# Side-chain replacements in a nanobody against a Sel1 repeat protein

The target was a Sel1 repeat family protein from Caulobacteraceae, possibly a single domain of it.

Target sequence: MGFRFWKGLHMAQDTDETIDRLFNAGDDAWEEGDEAKAFGFFKQAAELGDIAAMLNVGYFLDEGLGVKADKAAALDWYRKAYDLGDASAANNIAILCREKNDAAGAADWFAKAADLGDGDALVELAKINIEGKGVPADEAKARAYLEKALGLPVDNGEDDGSIDVDQPFISQDGHEEAVELLAGLTR

Starting nanobody (both chains numbered sequentially): EVQLQESGGGLVQAGGSLRLSCAASGSISDMDILGWYRQAPGKQREVVAVIISEDDTTYVDSVKGRFTISRDNAKNTVYLQMNSLKPEDTAVYYCNVMILDGYYEEEWGKGTLVTVSS

Co-folded model of the target and the binder:
Amino acid sequence: MGFRFWKGLHMAQDTDETIDRLFNAGDDAWEEGDEAKAFGFFKQAAELGDIAAMLNVGYFLDEGLGVKADKAAALDWYRKAYDLGDASAANNIAILCREKNDAAGAADWFAKAADLGDGDALVELAKINIEGKGVPADEAKARAYLEKALGLPVDNGEDDGSIDVDQPFISQDGHEEAVELLAGLTR
Amino acid sequence: EVQLQESGGGLVQAGGSLRLSCAASGSISDMDILGWYRQAPGKQREVVAVIISEDDTTYVDSVKGRFTISRDNAKNTVYLQMNSLKPEDTAVYYCNVMILDGYYEEEWGKGTLVTVSS
Repeated sequence: MGFRFWKGLHMAQDTDETIDRLFNAGDDAWEEGDEAKAFGFFKQAAELGDIAAMLNVGYFLDEGLGVKADKAAALDWYRKAYDLGDASAANNIAILCREKNDAAGAADWFAKAADLGDGDALVELAKINIEGKGVPADEAKARAYLEKALGLPVDNGEDDGSIDVDQPFISQDGHEEAVELLAGLTR
Repeated sequence: EVQLQESGGGLVQAGGSLRLSCAASGSISDMDILGWYRQAPGKQREVVAVIISEDDTTYVDSVKGRFTISRDNAKNTVYLQMNSLKPEDTAVYYCNVMILDGYYEEEWGKGTLVTVSS
């Protein structure tokens, strides 16, 4: 499970033209390999309140892209994005918890990502409950998470309008993993 | 290392104008991003204006058409021309530079107070 970020044309609802300009300049700089410039533009957009830019600023600080790596600052930016409803930020916080060997914290943050509609977080929660990492092993909970995940619309990566990103969904890889895990529990 | 010093703040009546200056010590390259921020009492610091390049400037909606950011490379100075001032513009104004040579670095001035009376 990897860290998440936003890339490509930014079209936030009711976004100030200034925010769009700054975010797109950040994305262009990133594609050109100028990570310091990308970070600066994303940081300006994030300070104007852009949620996708907050996620990207956190990601750059987390990975040390164009800026000195700073996990604590990354967490602060992820927390701001999460407080404004970004499920990907909760996922990234969960991964930071894992990196610190805080398995219980990771489980809590994956639950928060799932509550915001991240179906892949349900698969992570199932694995956590199968293995008993940070929580007691609980096959019934794992099954419940997998069944919930398999009930979600699947995003196969095609831009065909079949997925409402404001509603819960799961990735193709997450769906396939959920099928395999549930079959394993049924045996 | 860049150090920033703001000047030009003060007390002004609504409808008036002020010009803030930010003198930089050390080199500021054409690639650095320059900005003005403000912090009103009891509020978080917010961006006001950013100059991305000589001809590429952007402003928060509340100041568009009233404020103009500019730079004078020969003097290593950034300006904020503030016209049609409102009481809501009352804040400490900070100059900021984002240094984009290698790693990202950021420097702030100490601020200059602007008070707009009704």

All structures and effects were computed, not measured, with each outcome drawn from a comparison of predicted interfaces.

## Variant 1

With Gly102→Glu, Tyr103→Arg and Glu106→Asp in the nanobody's CDR3, predicted binding was reduced relative to the starting design, which remained the reference. Gly102 had only grazed the target, Tyr103 had rested on target loop residues Gly66 and Val67, and Glu106 had formed a salt bridge with target Lys43. The variant could not be placed reliably. A shorter acid might struggle to reach the lysine, but that effect was not isolated.

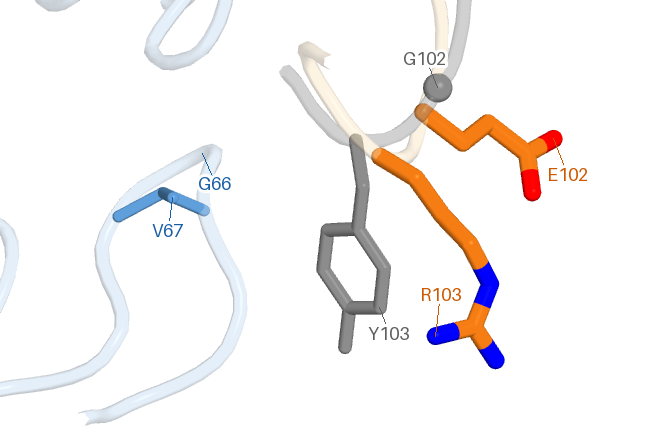
Tyr103→Arg and Gly102→Glu on the earlier pose near target Gly66 and Val67, with old side chains gray, new ones orange and target residues blue. Dashes in these pictures mark polar contacts in a single prediction; the text counts only contacts that most of the models share.

## Variant 2

Val50→Ile in CDR2 and Leu100→Tyr in CDR3 were predicted to be strongly deleterious. In the reference, Val50 lay against target Gln44 and Leu100 against target Lys37, both on one helix. Each replacement added bulk, which may have crowded that helix, although no dependable pose emerged to show it.

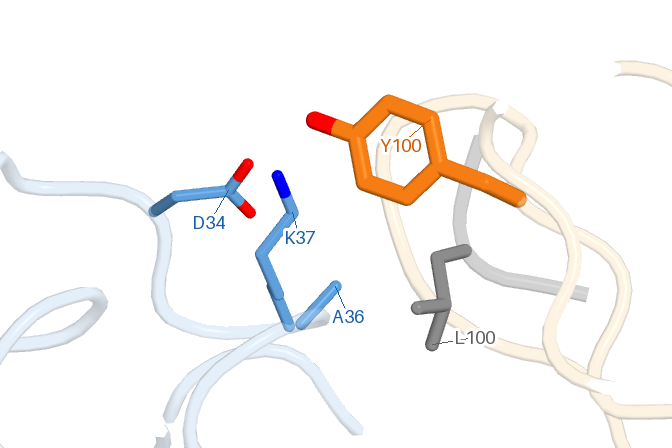
Leu100→Tyr, overlaid on the earlier pose beside target Asp34, Ala36 and Lys37.

## Variant 3

Met31→Pro in CDR1 and Gly102→Ala in CDR3 were predicted to impair binding. Met31 had merely brushed target Lys37, and Gly102 target Ala36 and Gly66, so the contacts did not explain why the pose became uncertain. Both replacements restrict the backbone and could have disturbed the shape of the nanobody's loops.

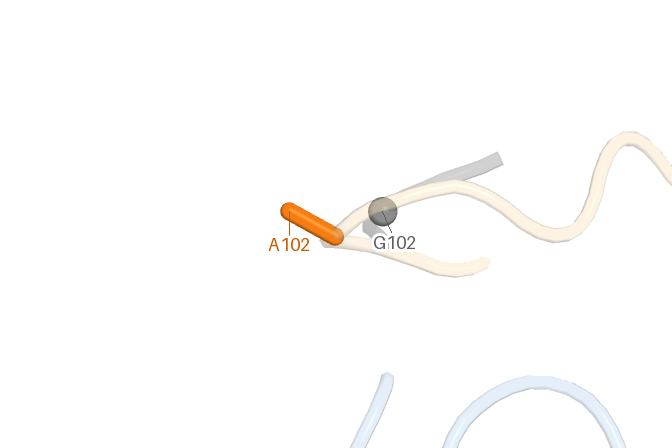
Gly102→Ala, with no target residue near enough to be drawn.

## Variant 4

With Asp56→Tyr in CDR2 and Tyr104→Phe in CDR3, the modelled interaction got much weaker. Asp56 had formed a salt bridge with target Arg21, which a neutral tyrosine cannot do. Tyr104 had nestled against target Phe39, Gly40, Lys43 and Val67, with a backbone hydrogen bond to target Gly66. Phenylalanine retains the ring, making the lost charge the likelier cause, but the variant had no trustworthy pose.

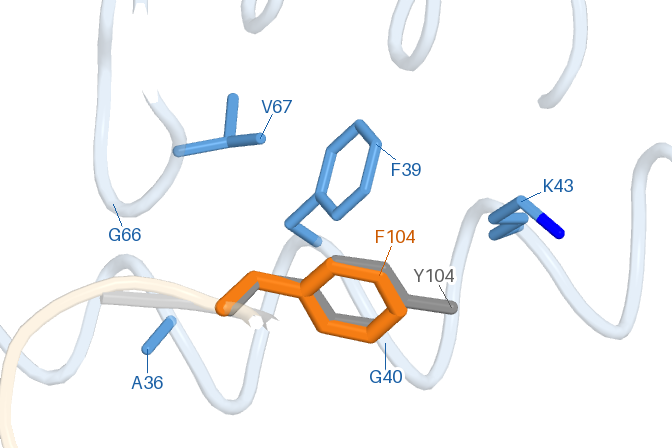
Tyr104→Phe among target Ala36, Phe39, Gly40, Lys43, Gly66 and Val67.

## Variant 5

Met31→Asp with Tyr104→Phe was predicted to be beneficial, and this variant became the reference. Asp31 made no consistent target contact. Phe104 kept the backbone bond to target Gly66 and packed against target Ala36, Phe39, Gly40 and Lys43, while the nanobody's Tyr103 newly reached target Lys68. A ring without a hydroxyl may suit this largely nonpolar patch, though the credit belonged to the pair. The result also pointed toward Asp56→Tyr as the liability in variant 4.

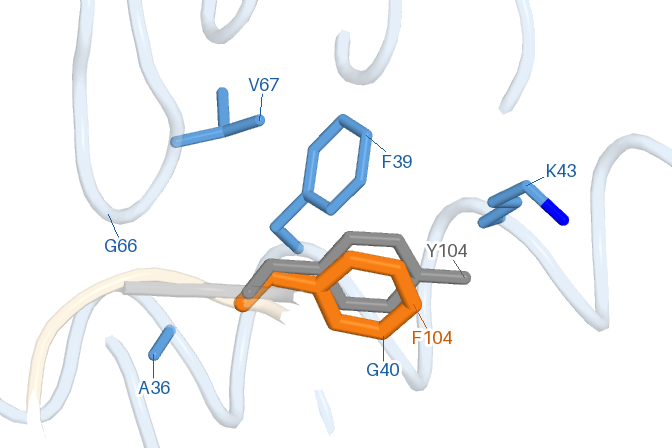
Tyr104→Phe between target Ala36, Phe39, Gly40 and Lys43 and loop residues Gly66 and Val67.

## Variant 6

Thr58→Leu in CDR2, together with Leu100→Phe and Tyr103→Asn in CDR3, improved predicted binding, and all three were carried forward in the new reference. Thr58 had touched target Thr18 and Leu22, and the longer, nonpolar leucine also reached target Arg21, plausibly covering that helix face better. Phe100 lay on target Ala36 and Lys37, as leucine had. Asn103 stayed on target Gly66 and Val67 but gave up Lys68. The individual contributions could not be separated.

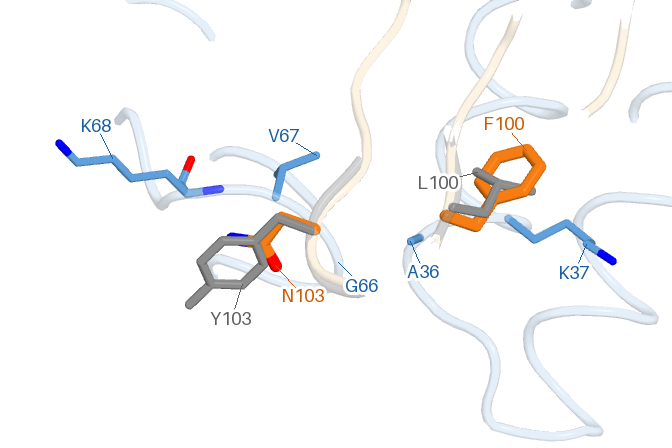
Tyr103→Asn and Leu100→Phe near target Ala36, Lys37, Gly66, Val67 and Lys68.

## Variant 7

Leu58→Met, Tyr59→Trp and Phe100→Trp were computed to be highly unfavorable. Leu58 had covered target Thr18, Arg21 and Leu22, the backbone of Tyr59 had hydrogen-bonded to target Thr18, and Phe100 had rested on target Ala36 and Lys37. A flexible chain and larger rings may have fitted these helices poorly, but the placement was too uncertain to tell.

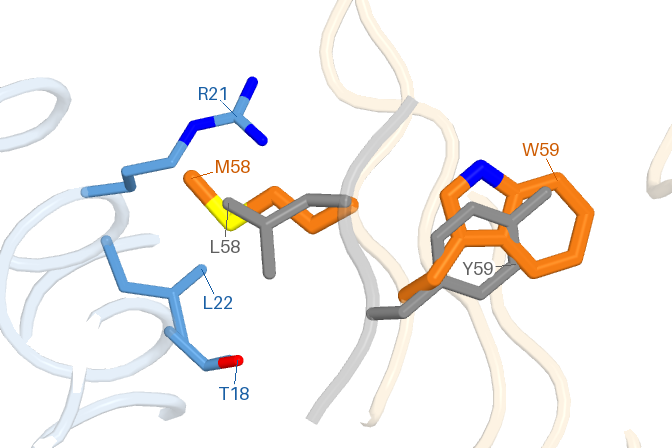
Leu58→Met and Tyr59→Trp beside target Thr18, Arg21 and Leu22.

## Variant 8

Thr57→Ser in CDR2, with Met98→Gln and Asn103→Leu in CDR3, left predicted binding essentially unchanged, and the reference was kept. Ser57, like threonine, only skimmed target Arg21. Gln98, similar in length to methionine, preserved the packing on target Gly40 and Gln44. Leu103 added target Lys68 to the Gly66 and Val67 contacts. These positions appeared to allow some variety, unless opposing effects cancelled.

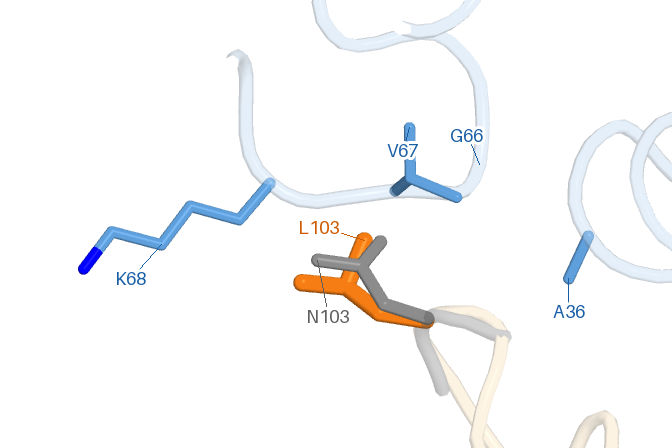
Asn103→Leu near target Ala36, Gly66, Val67 and Lys68.

## Variant 9

The CDR2 replacements Val50→Tyr and Tyr59→Phe greatly reduced predicted binding. Val50 had by then only marginal contact with target Gln44, whereas Tyr50 packed against it and formed a hydrogen bond. Phe59 kept the backbone bond to target Thr18, and framework Tyr37 gained a bond to target Glu47. Framework Val60, however, lost target Leu48. The contacts did not readily explain so large a drop, and the extra hydrogen bonds did not prevent it.

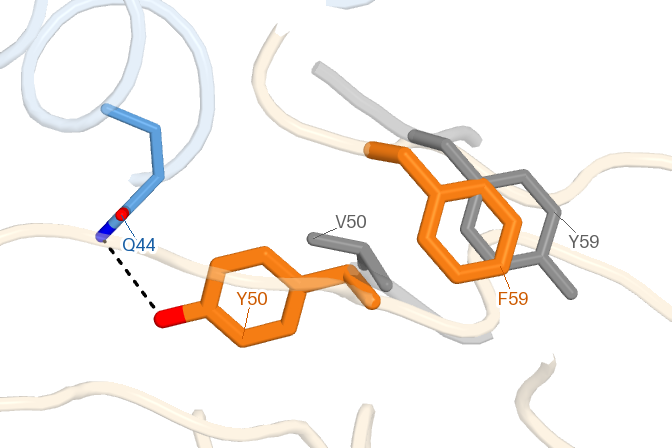
Val50→Tyr and Tyr59→Phe, shown with target Gln44.

## Variant 10

Asp56→Tyr, Gly102→Arg and Phe104→Tyr were predicted to impair binding severely, and no reliable pose was found. Together they removed the charge paired with target Arg21, put a long cation beside target Ala36, and returned a hydroxyl to the ring lying on target Phe39 and Gly40. The outcome echoed variant 4, which also carried Tyr56, though any of the three could have contributed.

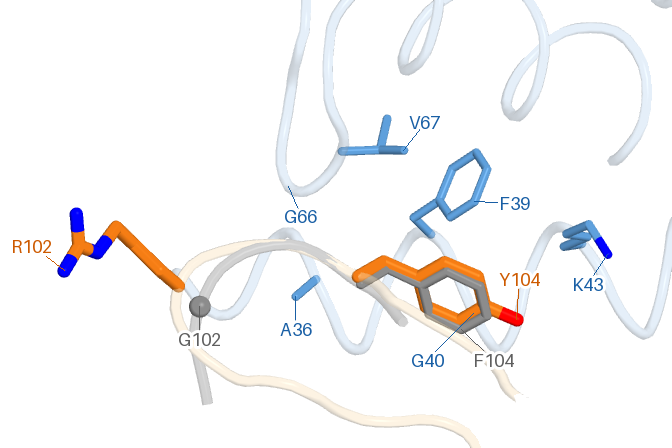
Phe104→Tyr and Gly102→Arg near target Ala36, Phe39, Gly40, Lys43, Gly66 and Val67.

## Variant 11

The modelled interaction got weaker with Asp56→Glu and Phe100→Leu. Glu56 maintained the salt bridge with target Arg21, and Leu100 still touched target Ala36 and Lys37, but the nanobody's Leu58 lost target Thr18. The longer acid may have nudged CDR2, or leucine may have offered less packing surface than the ring. Keeping the same partners at both positions was not enough.

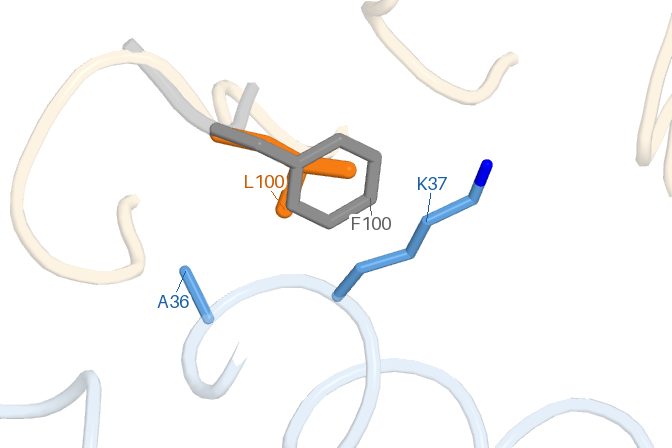
Phe100→Leu against target Ala36 and Lys37.

## Variant 12

Thr57→Gln and Leu58→Tyr were predicted to be strongly deleterious. The pose shifted: Gln57 grazed target Thr18 instead of Arg21, and Tyr58 kept target Thr18 but exchanged Arg21 and Leu22 for Leu48. The nanobody gained packing on target Gly40 and Gln44, yet its Ile52 left target Phe41, its Val60 left target Leu48, and its Tyr59 lost the backbone bond to target Thr18. The ring may have been too large for leucine's niche.

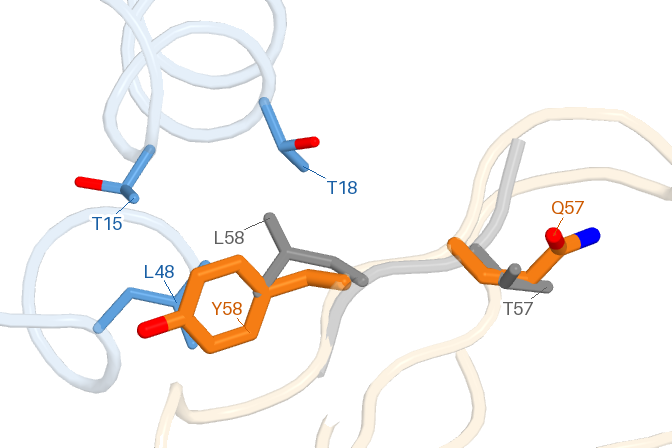
Leu58→Tyr and Thr57→Gln near target Thr15, Thr18 and Leu48, with the old binder overlaid on the new pose.

## Variant 13

Restoring two starting residues through Leu58→Thr and Phe104→Tyr sharply reduced predicted binding and left the pose unresolved. Threonine offered less nonpolar surface to target Thr18, Arg21 and Leu22, and tyrosine brought a polar group back to the patch around target Phe39. Both had been accommodated in the starting design, so their cost probably depended on the other replacements made since.

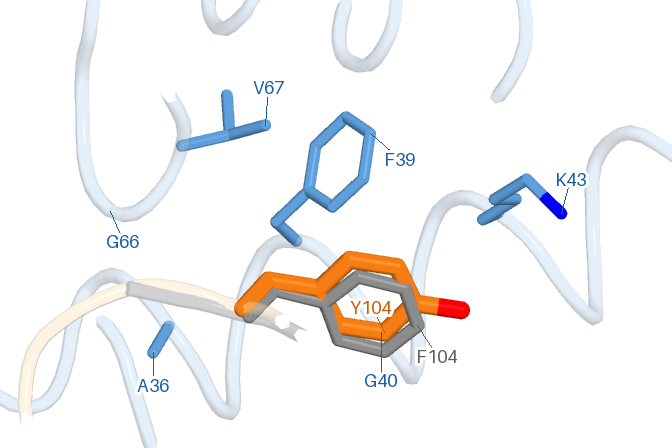
Phe104→Tyr beside target Ala36, Phe39, Gly40, Lys43, Gly66 and Val67.

## Variant 14

Asp56→Gln, Leu58→Phe and Gly102→Val were computed to be very unfavorable. Neutral Gln56 lost the salt bridge and hardly met target Arg21. Phe58 lay on target Thr18 and Leu48, abandoning Arg21 and Leu22 just as Tyr58 had. Val102 remained at the fringe of target Ala36. The nanobody's Val50 gained target Gln44, while its Met98 lost target Gly40. A loosened hold around the arginine was a plausible cause.

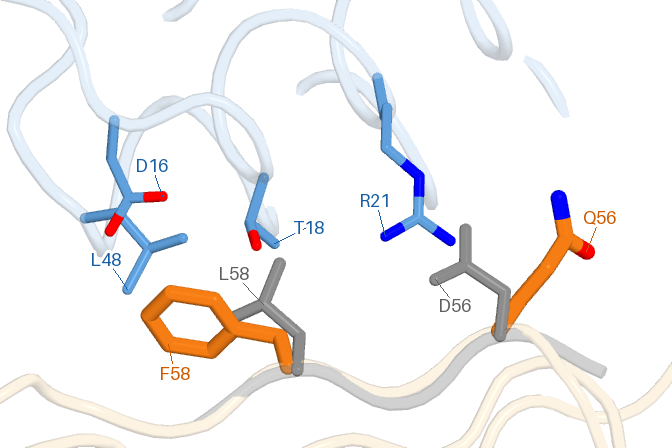
Leu58→Phe and Asp56→Gln near target Asp16, Thr18, Arg21 and Leu48, with the old binder overlaid on the new pose.

## Variant 15

Tyr59→His and Phe100→Trp made the modelled interaction far weaker. His59 lost the backbone hydrogen bond to target Thr18, and neighboring Val60 came off target Leu48. Trp100 still lay on target Ala36 and Lys37, and the nanobody's Ile33 gained target Lys37. The Val60 contact had also vanished alongside Phe59, suggesting that Tyr59 helps position this stretch, although neither replacement was tested alone.

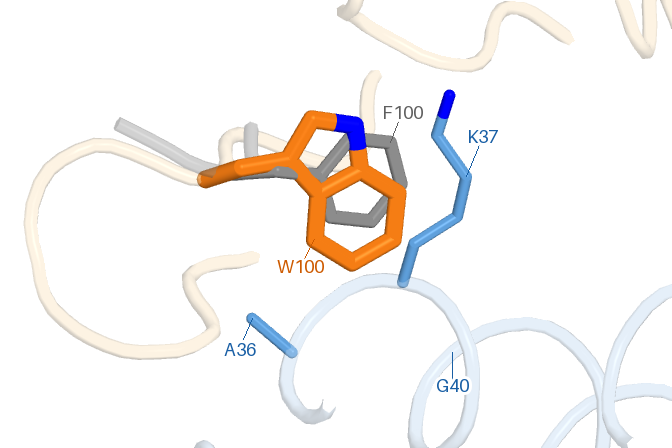
Phe100→Trp beside target Ala36, Lys37 and Gly40.

## Variant 16

Leu58→Phe with Phe100→Asp was predicted to impair binding greatly, and the variant had no credible placement. Position 58 again held a ring where leucine had fitted against target Thr18, Arg21 and Leu22. Asp100 might in principle have paired with target Lys37, but it removed the nonpolar surface covering that residue and target Ala36, and brought negative charge toward target Asp34.

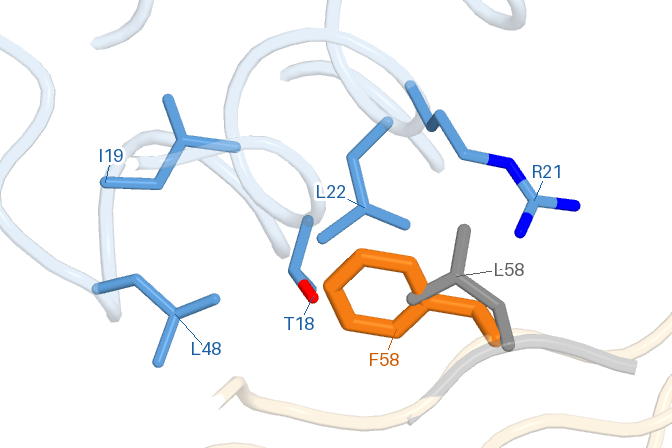
Leu58→Phe, overlaid on the earlier pose near target Thr18, Ile19, Arg21, Leu22 and Leu48.

## The resulting design

Variant 6 was the best overall, carrying Met31→Asp, Thr58→Leu, Leu100→Phe, Tyr103→Asn and Tyr104→Phe. Its predicted binding was greatly improved over the start, and its interface was modelled with confidence.

Final sequence: EVQLQESGGGLVQAGGSLRLSCAASGSISDDDILGWYRQAPGKQREVVAVIISEDDTLYVDSVKGRFTISRDNAKNTVYLQMNSLKPEDTAVYYCNVMIFDGNFEEEWGKGTLVTVSS

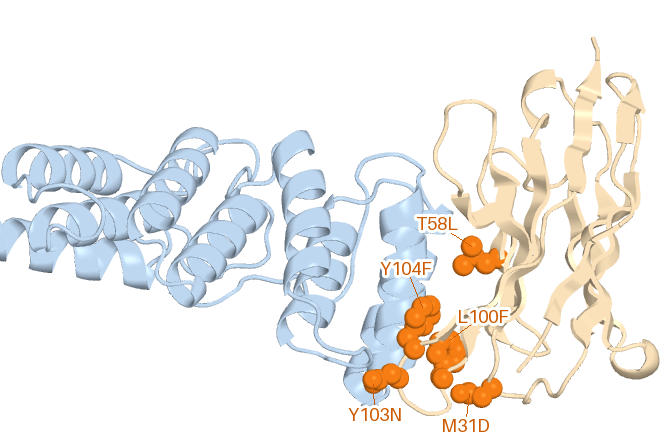
The final complex, with the target pale blue, the binder pale orange and side chains that differ from the start as orange spheres.

## What this target wants from a binder

Because replacements were always combined, these preferences are inferences. At the target helix bearing Thr18, Arg21 and Leu22, the predictions favored a short acid at nanobody position 56 to pair with the arginine, leucine at 58 for packing, and tyrosine at 59, bonded through its backbone to Thr18.

Along the target helix from Ala36 to Leu48, they favored mostly nonpolar coverage. Nanobody Phe100 lay on target Ala36 and Lys37, while Phe104 covered the patch around target Phe39 and bonded through its backbone to target Gly66. Nanobody Ile33 and Ile52 covered target Phe41, Met98 lay on target Gly40 and Gln44, and Val47 and Val60 covered target Leu48. Positions 57, 98 and 103 together tolerated serine, glutamine and leucine.

Polar contacts completed the final model: nanobody Tyr37 with target Gln44, and salt bridges from nanobody Asp31, Lys64 and Glu106 to target Lys37, Glu17 and Lys43, respectively. Nanobody Asp31 and Asp61 still sat near like charges, target Asp34 and Asp16.

The predictions disfavored variants that replaced Asp56, Tyr59 or Gly102, enlarged Val50, put a ring at 58, placed tyrosine, tryptophan or aspartate at 100, or restored Tyr104. Overall, they favored closely sized side chains that preserved the contacts on both helices over added bulk.